Student: The site on this target features a phenylalanine at the start of a helix, with lysine and arginine side chains nearby. The protein is methylated-DNA--[protein]-cysteine S-methyltransferase from Enterococcus.

Target sequence: MKFESSLGTIWLNANQQFLTQISYTPIDEHPLANQALLIQAQTQILEFLSGERKTFDLPYMFEKGTAFQQEVWQSLTSIPYGSTCSYQAVAESIHRPKAVRALGQANRQNPLPILIPCHRVIGKNGRLVGYSGSSAEGLKIKQHLLALENAEFKIND

Starting minibinder, 65 residues: MLSQEAIDRIEKLLRAFEELEREGRADNEVIETEEGDEMYVMKERNGYALYLYVGKRDYTIIVER

Modelled complex:
Amino acid sequence: MKFESSLGTIWLNANQQFLTQISYTPIDEHPLANQALLIQAQTQILEFLSGERKTFDLPYMFEKGTAFQQEVWQSLTSIPYGSTCSYQAVAESIHRPKAVRALGQANRQNPLPILIPCHRVIGKNGRLVGYSGSSAEGLKIKQHLLALENAEFKIND
Amino acid sequence: MLSQEAIDRIEKLLRAFEELEREGRADNEVIETEEGDEMYVMKERNGYALYLYVGKRDYTIIVER
């Protein structure tokens, strides 16, 4: 499934029971993707982007990622709407203080952006480091999401 | 396509990983080099995951054992 949004085109994927992917680039939909779930996810994402929704109620799972990567993504769900955390604080929260750079890598590889709030993780100086593959387009999306949430951050020059 | 310089720097980190593995230390460890490259090593059920930062690019290497 794909749809247009204030962030541009968004693609969704699911299996029979769980949302499995949110993407800003084209993806191949699973042949038996749960269509009702995809429509529900689209609705909630559009409500979130309009400011009408602050939390999600969607079943999801991680189909890919190492145990470390999945641990990182799971930990991000604890960051409240409108709040931010440093990469170091997240690494410490999962008891892996040596993993700060690897955590940043995992954060950029989040398979369910928006839903899993990787955009809420920023540099400890308040600057944005990367988002969804570290492109210029990705950083604009991260800025948009943080501004939508009225979160505090610094713009990189 | 990786440059030869990037390949050489990745191979340097892989040799450091092999040394950690031989010493029984290849889990939750970080290696940094003078070039500013980094590798974080996590032990997995059937091997290791290596998270590399080389030349401002990220790499993930899965080692099966």

How does the binder meet that phenylalanine?

Tutor: Every structure and binding effect we discuss is a computed prediction, not a measurement. The binder lays a four-stranded sheet against the site, with its Tyr40, Met42 and Tyr51 around the target's Phe68. This design is our reference until another outranks it.

Student: What does Tyr40Trp/Asp58Ser do to the binder?

Tutor: It ranks far worse, with no reliable bound arrangement. In the reference, Tyr40 on strand 2 rests against the target's Phe68, Lys98, Ala99 and Ala102, while Asp58 on strand 4 forms a salt bridge with the target's Arg108. Extra bulk or lost charge could be responsible.

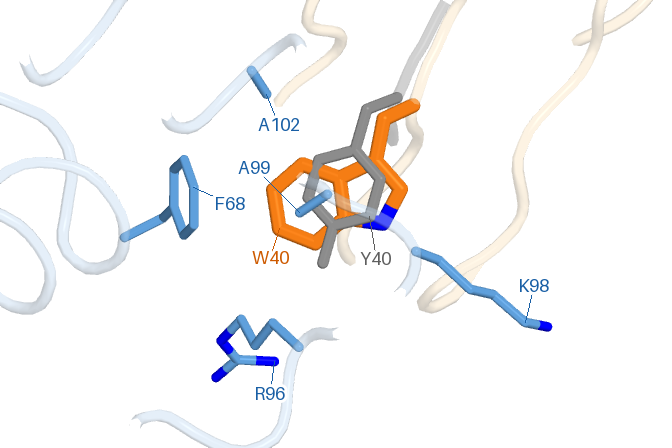
Tyr40Trp beside the target's Phe68, Lys98 and Ala102, with the old side chain gray, the new one orange and target residues blue. The close-ups each come from a single predicted structure, whose polar contacts are dashed; the discussion ignores those that don't recur across predictions.

Student: And Tyr40His alone?

Tutor: It is predicted to impair binding severely, leaving the placement uncertain. Histidine is smaller and more polar, so it probably covers the target's Phe68 and neighboring alanines less well.

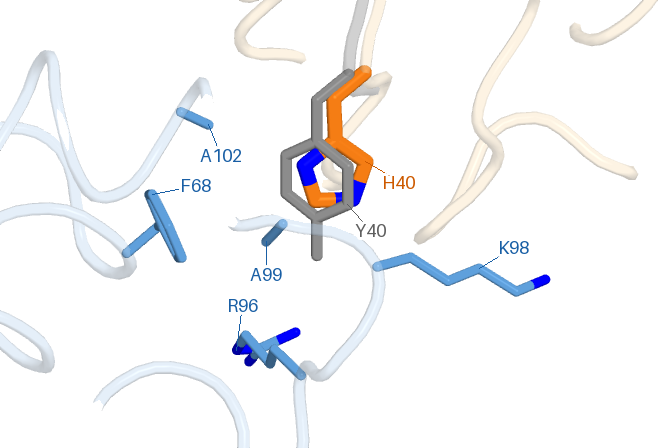
Tyr40His among the target's Phe68, Lys98, Ala99 and Ala102.

Student: What about Glu38Asp/Ala49Pro?

Tutor: This ranks far worse and has no dependable pose. Binder Glu38, on strand 2, lies along the target's Arg101 and pairs with its charge; aspartate may fall short. Ala49 only grazes the target's Thr66, but proline could distort strand 3.

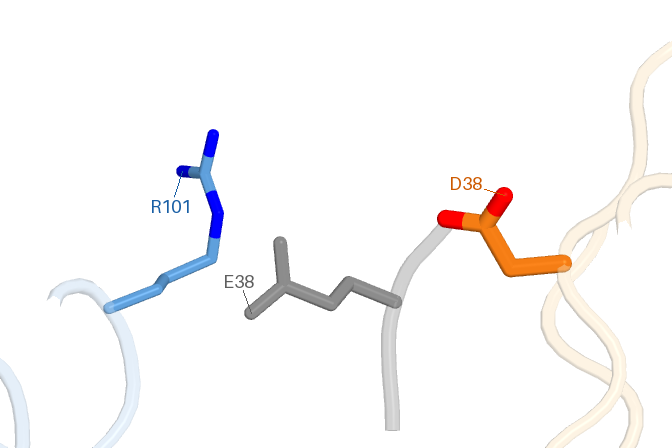
Glu38Asp, overlaid on the reference pose, near the target's Arg101.

Student: How does Glu29Ala/Glu38Asp/Ala49Gly fare?

Tutor: It also ranks far worse, without a credible complex. Besides shortening Glu38, it removes the strand 1 acid that pairs with the target's Lys98, and glycine may loosen strand 3. Their effects cannot be separated.

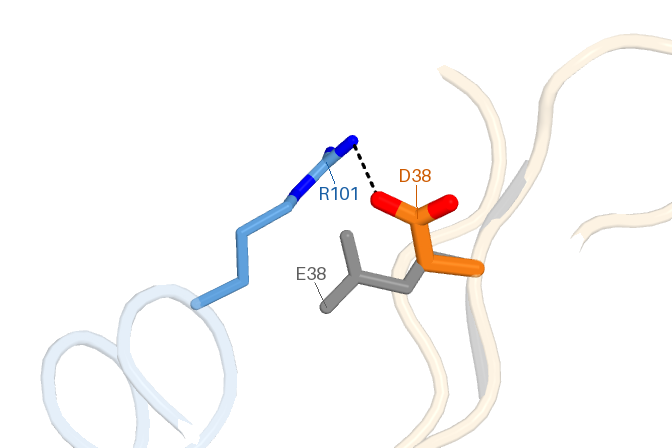
Glu38Asp and the target's Arg101.

Student: And Glu29Lys/Glu44Pro?

Tutor: A large impairment of binding is predicted, and the docking is unresolved. Lysine puts a positive charge where the binder faced the target's Lys98, inviting repulsion. Proline may also reshape the binder loop that skims the target's Thr66, Ala67 and Phe68.

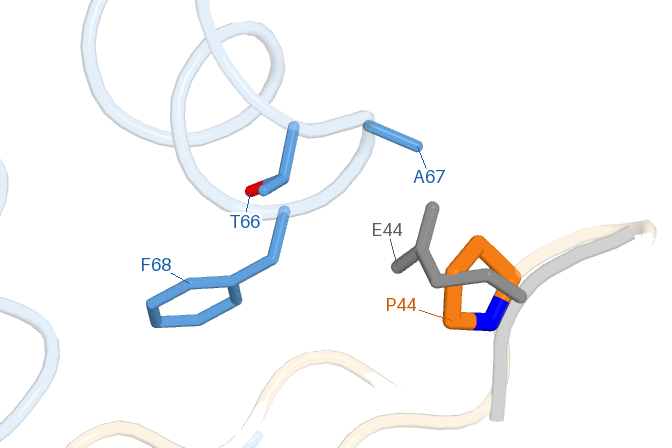
Glu44Pro, overlaid on the reference pose, beside the target's Thr66, Ala67 and Phe68.

Student: What happens with Asn28Gly?

Tutor: It ranks worse. Asn28, on strand 1, lightly brushes the target's Arg96 and Lys98; glycine brushes only Lys98, while binder Tyr51 gains packing on the target's Thr66. These small shifts explain little, though glycine's flexibility may weaken the strand.

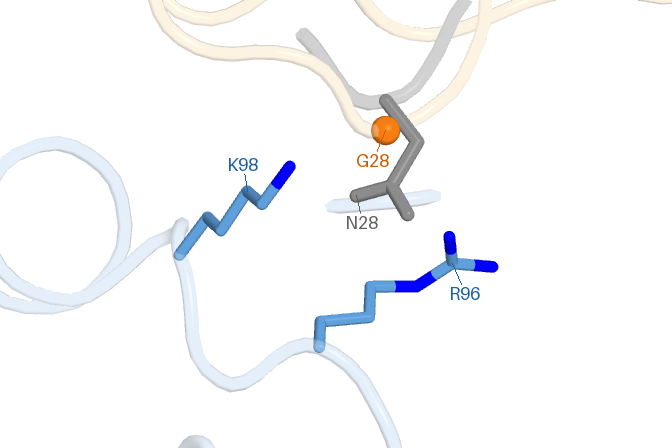
Asn28Gly near the target's Arg96 and Lys98.

Student: What about Glu38Gln/Tyr51Trp/Tyr53Trp?

Tutor: That design ranks far worse and cannot be placed with confidence. On strand 3, Tyr51 hydrogen-bonds to the target's Thr66 and nestles against Phe68, Gln69 and Ala102, while Tyr53 leans on the target's Arg101. Tryptophans may crowd this surface, and glutamine gives up the salt bridge to Arg101.

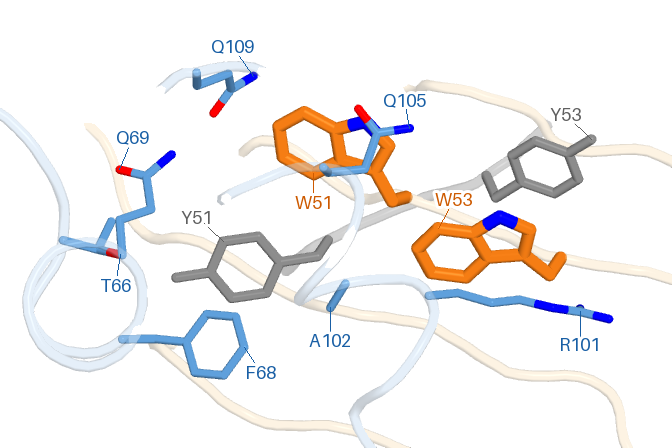
Tyr51Trp and Tyr53Trp with the target's Thr66, Phe68, Arg101 and Gln105.

Student: And Tyr40Gln/Asp58Tyr?

Tutor: It is predicted to impair binding greatly, with no trustworthy pose. The binder loses both a ring beside the target's Phe68 and the acid facing its Arg108, and either loss might matter.

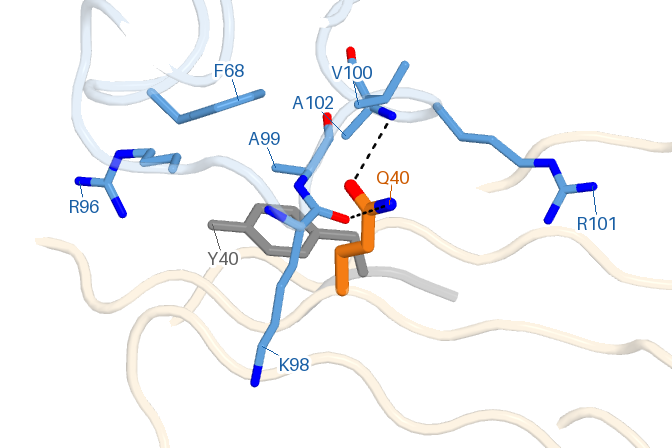
Tyr40Gln among the target's Phe68, Lys98, Ala99 and Ala102.

Student: Where does Glu29Ala/Leu52Ala/Thr60Tyr land?

Tutor: It ranks far worse, its position again uncertain. Binder Leu52 on strand 3 and Thr60 on strand 4 hydrogen-bond to the target's Gln105. Leu52 uses its backbone, which alanine retains, so lost support for the fold, tyrosine's bulk or the missing acid opposite the target's Lys98 are likelier causes.

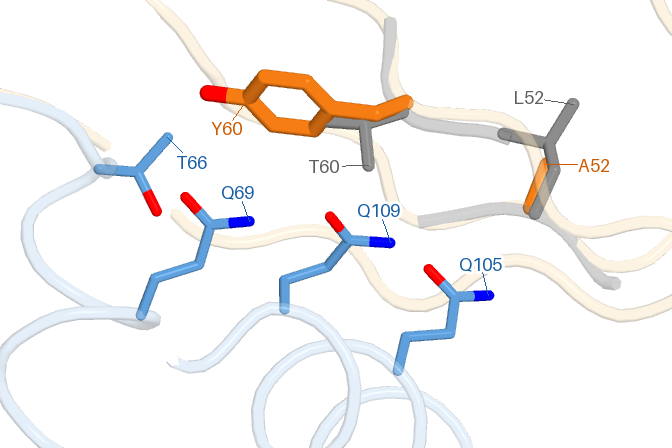
Thr60Tyr and Leu52Ala near the target's Gln69, Gln105 and Gln109.

Student: What does Tyr51Thr/Tyr53Trp give?

Tutor: Predicted binding is badly impaired, and no convincing complex emerges. Threonine probably cannot span the target's Thr66, Phe68 and Ala102 as tyrosine does, and tryptophan may fit poorly against its Arg101.

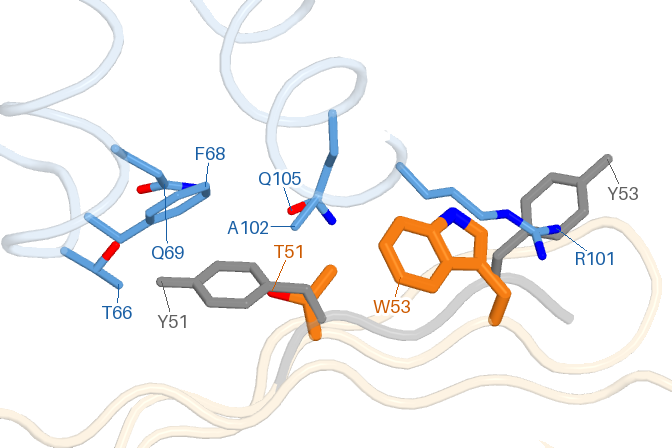
Tyr51Thr and Tyr53Trp facing the target's Thr66, Phe68, Arg101 and Ala102.

Student: And Glu29Asp/Glu44Met/Thr60Val?

Tutor: This ranks far worse, with no settled arrangement. Aspartate has less reach toward the target's Lys98, methionine removes a charge from the binder's loop, and valine lacks a hydroxyl for the target's Gln105. No single cause stands out.

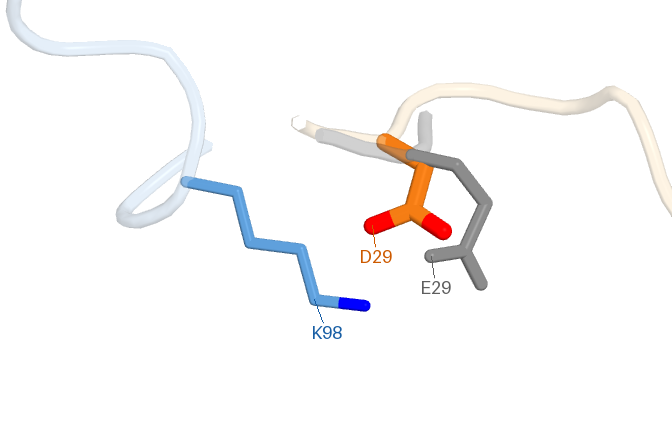
Glu29Asp, overlaid on the reference pose, near the target's Lys98.

Student: How about Asn28Ser/Tyr40Ile/Tyr53Phe?

Tutor: It ranks worse. Ser28 gains a hydrogen bond to the target's Arg96, Phe53 reaches the target's Ala102 as well as Arg101, and binder Glu44 bonds to the backbone of the target's Ala67. However, Ile40 retains only the target's Ala99 and Ala102, giving up Phe68 and Lys98, and the Glu29 salt bridge disappears. Those losses plausibly outweigh the gains.

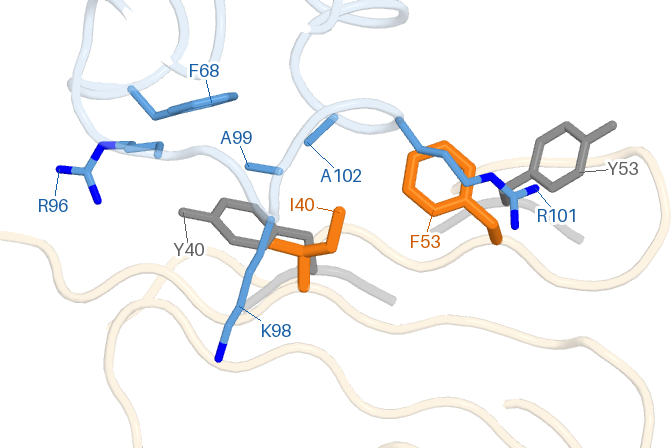
Tyr40Ile and Tyr53Phe with the target's Phe68, Lys98, Arg101 and Ala102.

Student: What does Val30Arg do?

Tutor: It is predicted to improve binding, and becomes the reference. Both side chains lie against the target's Lys98 from strand 1, and binder Thr60 loses its hydrogen bond to the target's Gln105, so the contacts do not explain the gain. Arginine's long stem may suit lysine's hydrocarbon portion despite their like charges.

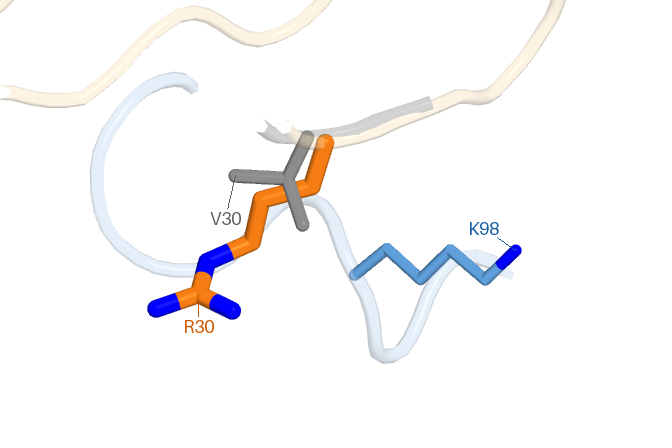
Val30Arg beside the target's Lys98.

Student: From there, what about Arg30His/Tyr40His?

Tutor: It ranks worse than the new reference. His30 stays against the target's Lys98 and hydrogen-bonds to its backbone, and binder Glu44 settles onto the target's Thr66 and Ala67. But His40 keeps only the target's Lys98 and Ala99, losing Phe68 and Ala102, and the Glu29 salt bridge goes. This fits the earlier suggestion that histidine covers that patch poorly.

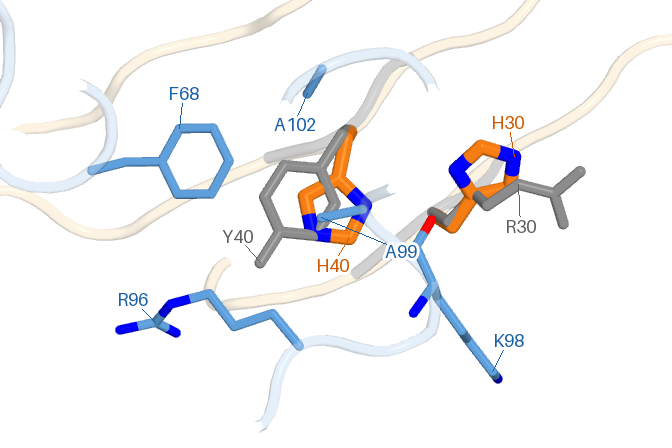
Tyr40His and Arg30His near the target's Phe68, Lys98, Ala99 and Ala102.

Student: And Met42Ser/Tyr51His?

Tutor: This ranks better, so both substitutions join Arg30 in the reference. Ser42, on strand 2, keeps methionine's contact with the target's Phe68 but releases Arg96. His51 still lies against the target's Thr66, Phe68 and Ala102, without tyrosine's hydrogen bond or Gln69 contact. Meanwhile, binder Tyr40 gains a hydrogen bond to Arg96, and Glu44 packs against the target's Thr66 and Ala67. Smaller side chains may let their neighbors settle closer, though neither substitution is tested alone.

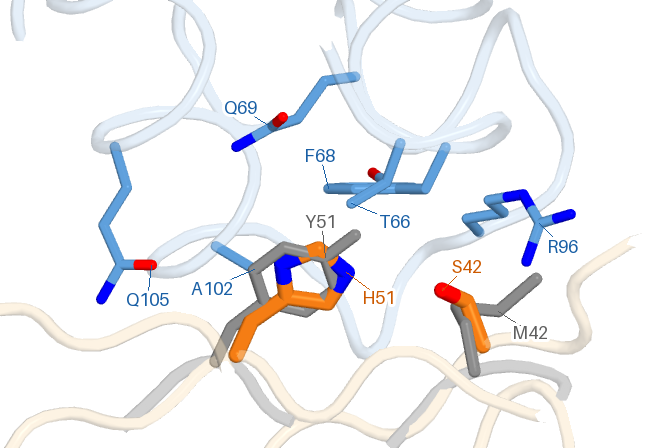
Tyr51His and Met42Ser with the target's Thr66, Phe68, Arg96 and Ala102.

Student: What about Asp27Glu/Asn28Ala/Arg65Gln?

Tutor: It is predicted to improve binding, and all three are kept. In a binder loop, Asp27 only grazes the target's Arg96, whereas the longer Glu27 forms a salt bridge with it. Ala28 still brushes the target's Arg96 and Lys98 but no longer His95, and position 65 makes no lasting contact before or after. The salt bridge is a plausible cause, though it is not isolated.

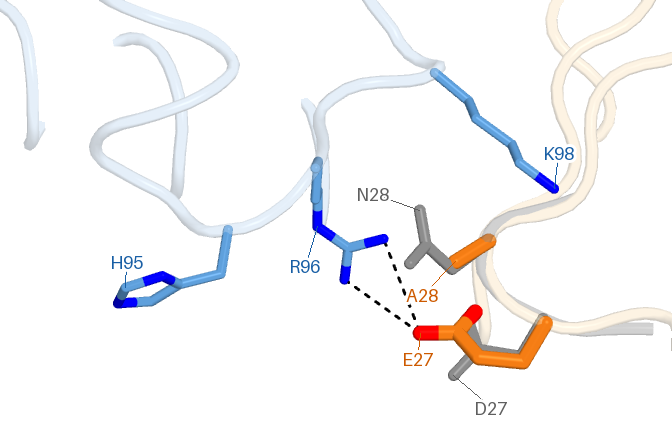
Asn28Ala and Asp27Glu near the target's His95, Arg96 and Lys98.

Student: Which design is best overall?

Tutor: That last one, carrying Asp27Glu/Asn28Ala/Val30Arg/Met42Ser/Tyr51His/Arg65Gln. It ranks far better than the start, and its predicted interface is confident.

Final sequence: MLSQEAIDRIEKLLRAFEELEREGRAEAERIETEEGDEMYVSKERNGYALHLYVGKRDYTIIVEQ

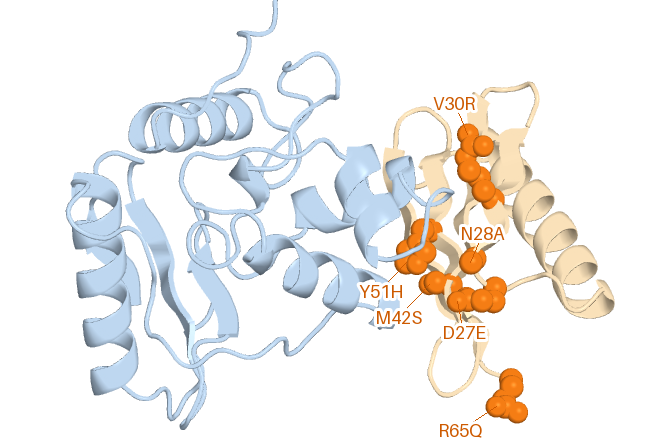
The final complex, with the target pale blue, the binder pale orange and side chains that differ from the start as orange spheres.

Student: So what does this target want from a binder?

Tutor: The predictions favor a sheet with tyrosine at binder position 40, covering the target's Phe68, Lys98, Ala99 and Ala102 and hydrogen-bonding to Arg96. Beside it, they favor a small Ser42 together with a compact ring, His51, against Phe68.

Around that center, acids meet the target's positive charges: binder Glu27 pairs with Arg96, Glu29 with Lys98, Glu38 with Arg101 and Asp58 with Arg108. Binder Arg30 lies along Lys98, Tyr53 along Arg101 and Glu44 against Thr66 and Ala67, while Asp58 and the Leu52 backbone hold Gln105.

The predictions argue against replacing Tyr40 or putting glycine at 28. More tentatively, since these substitutions only appear in combinations, they disfavor shortening or removing the acids at 29, 38 and 58, tryptophan at 51 or 53, and proline at 44 or 49.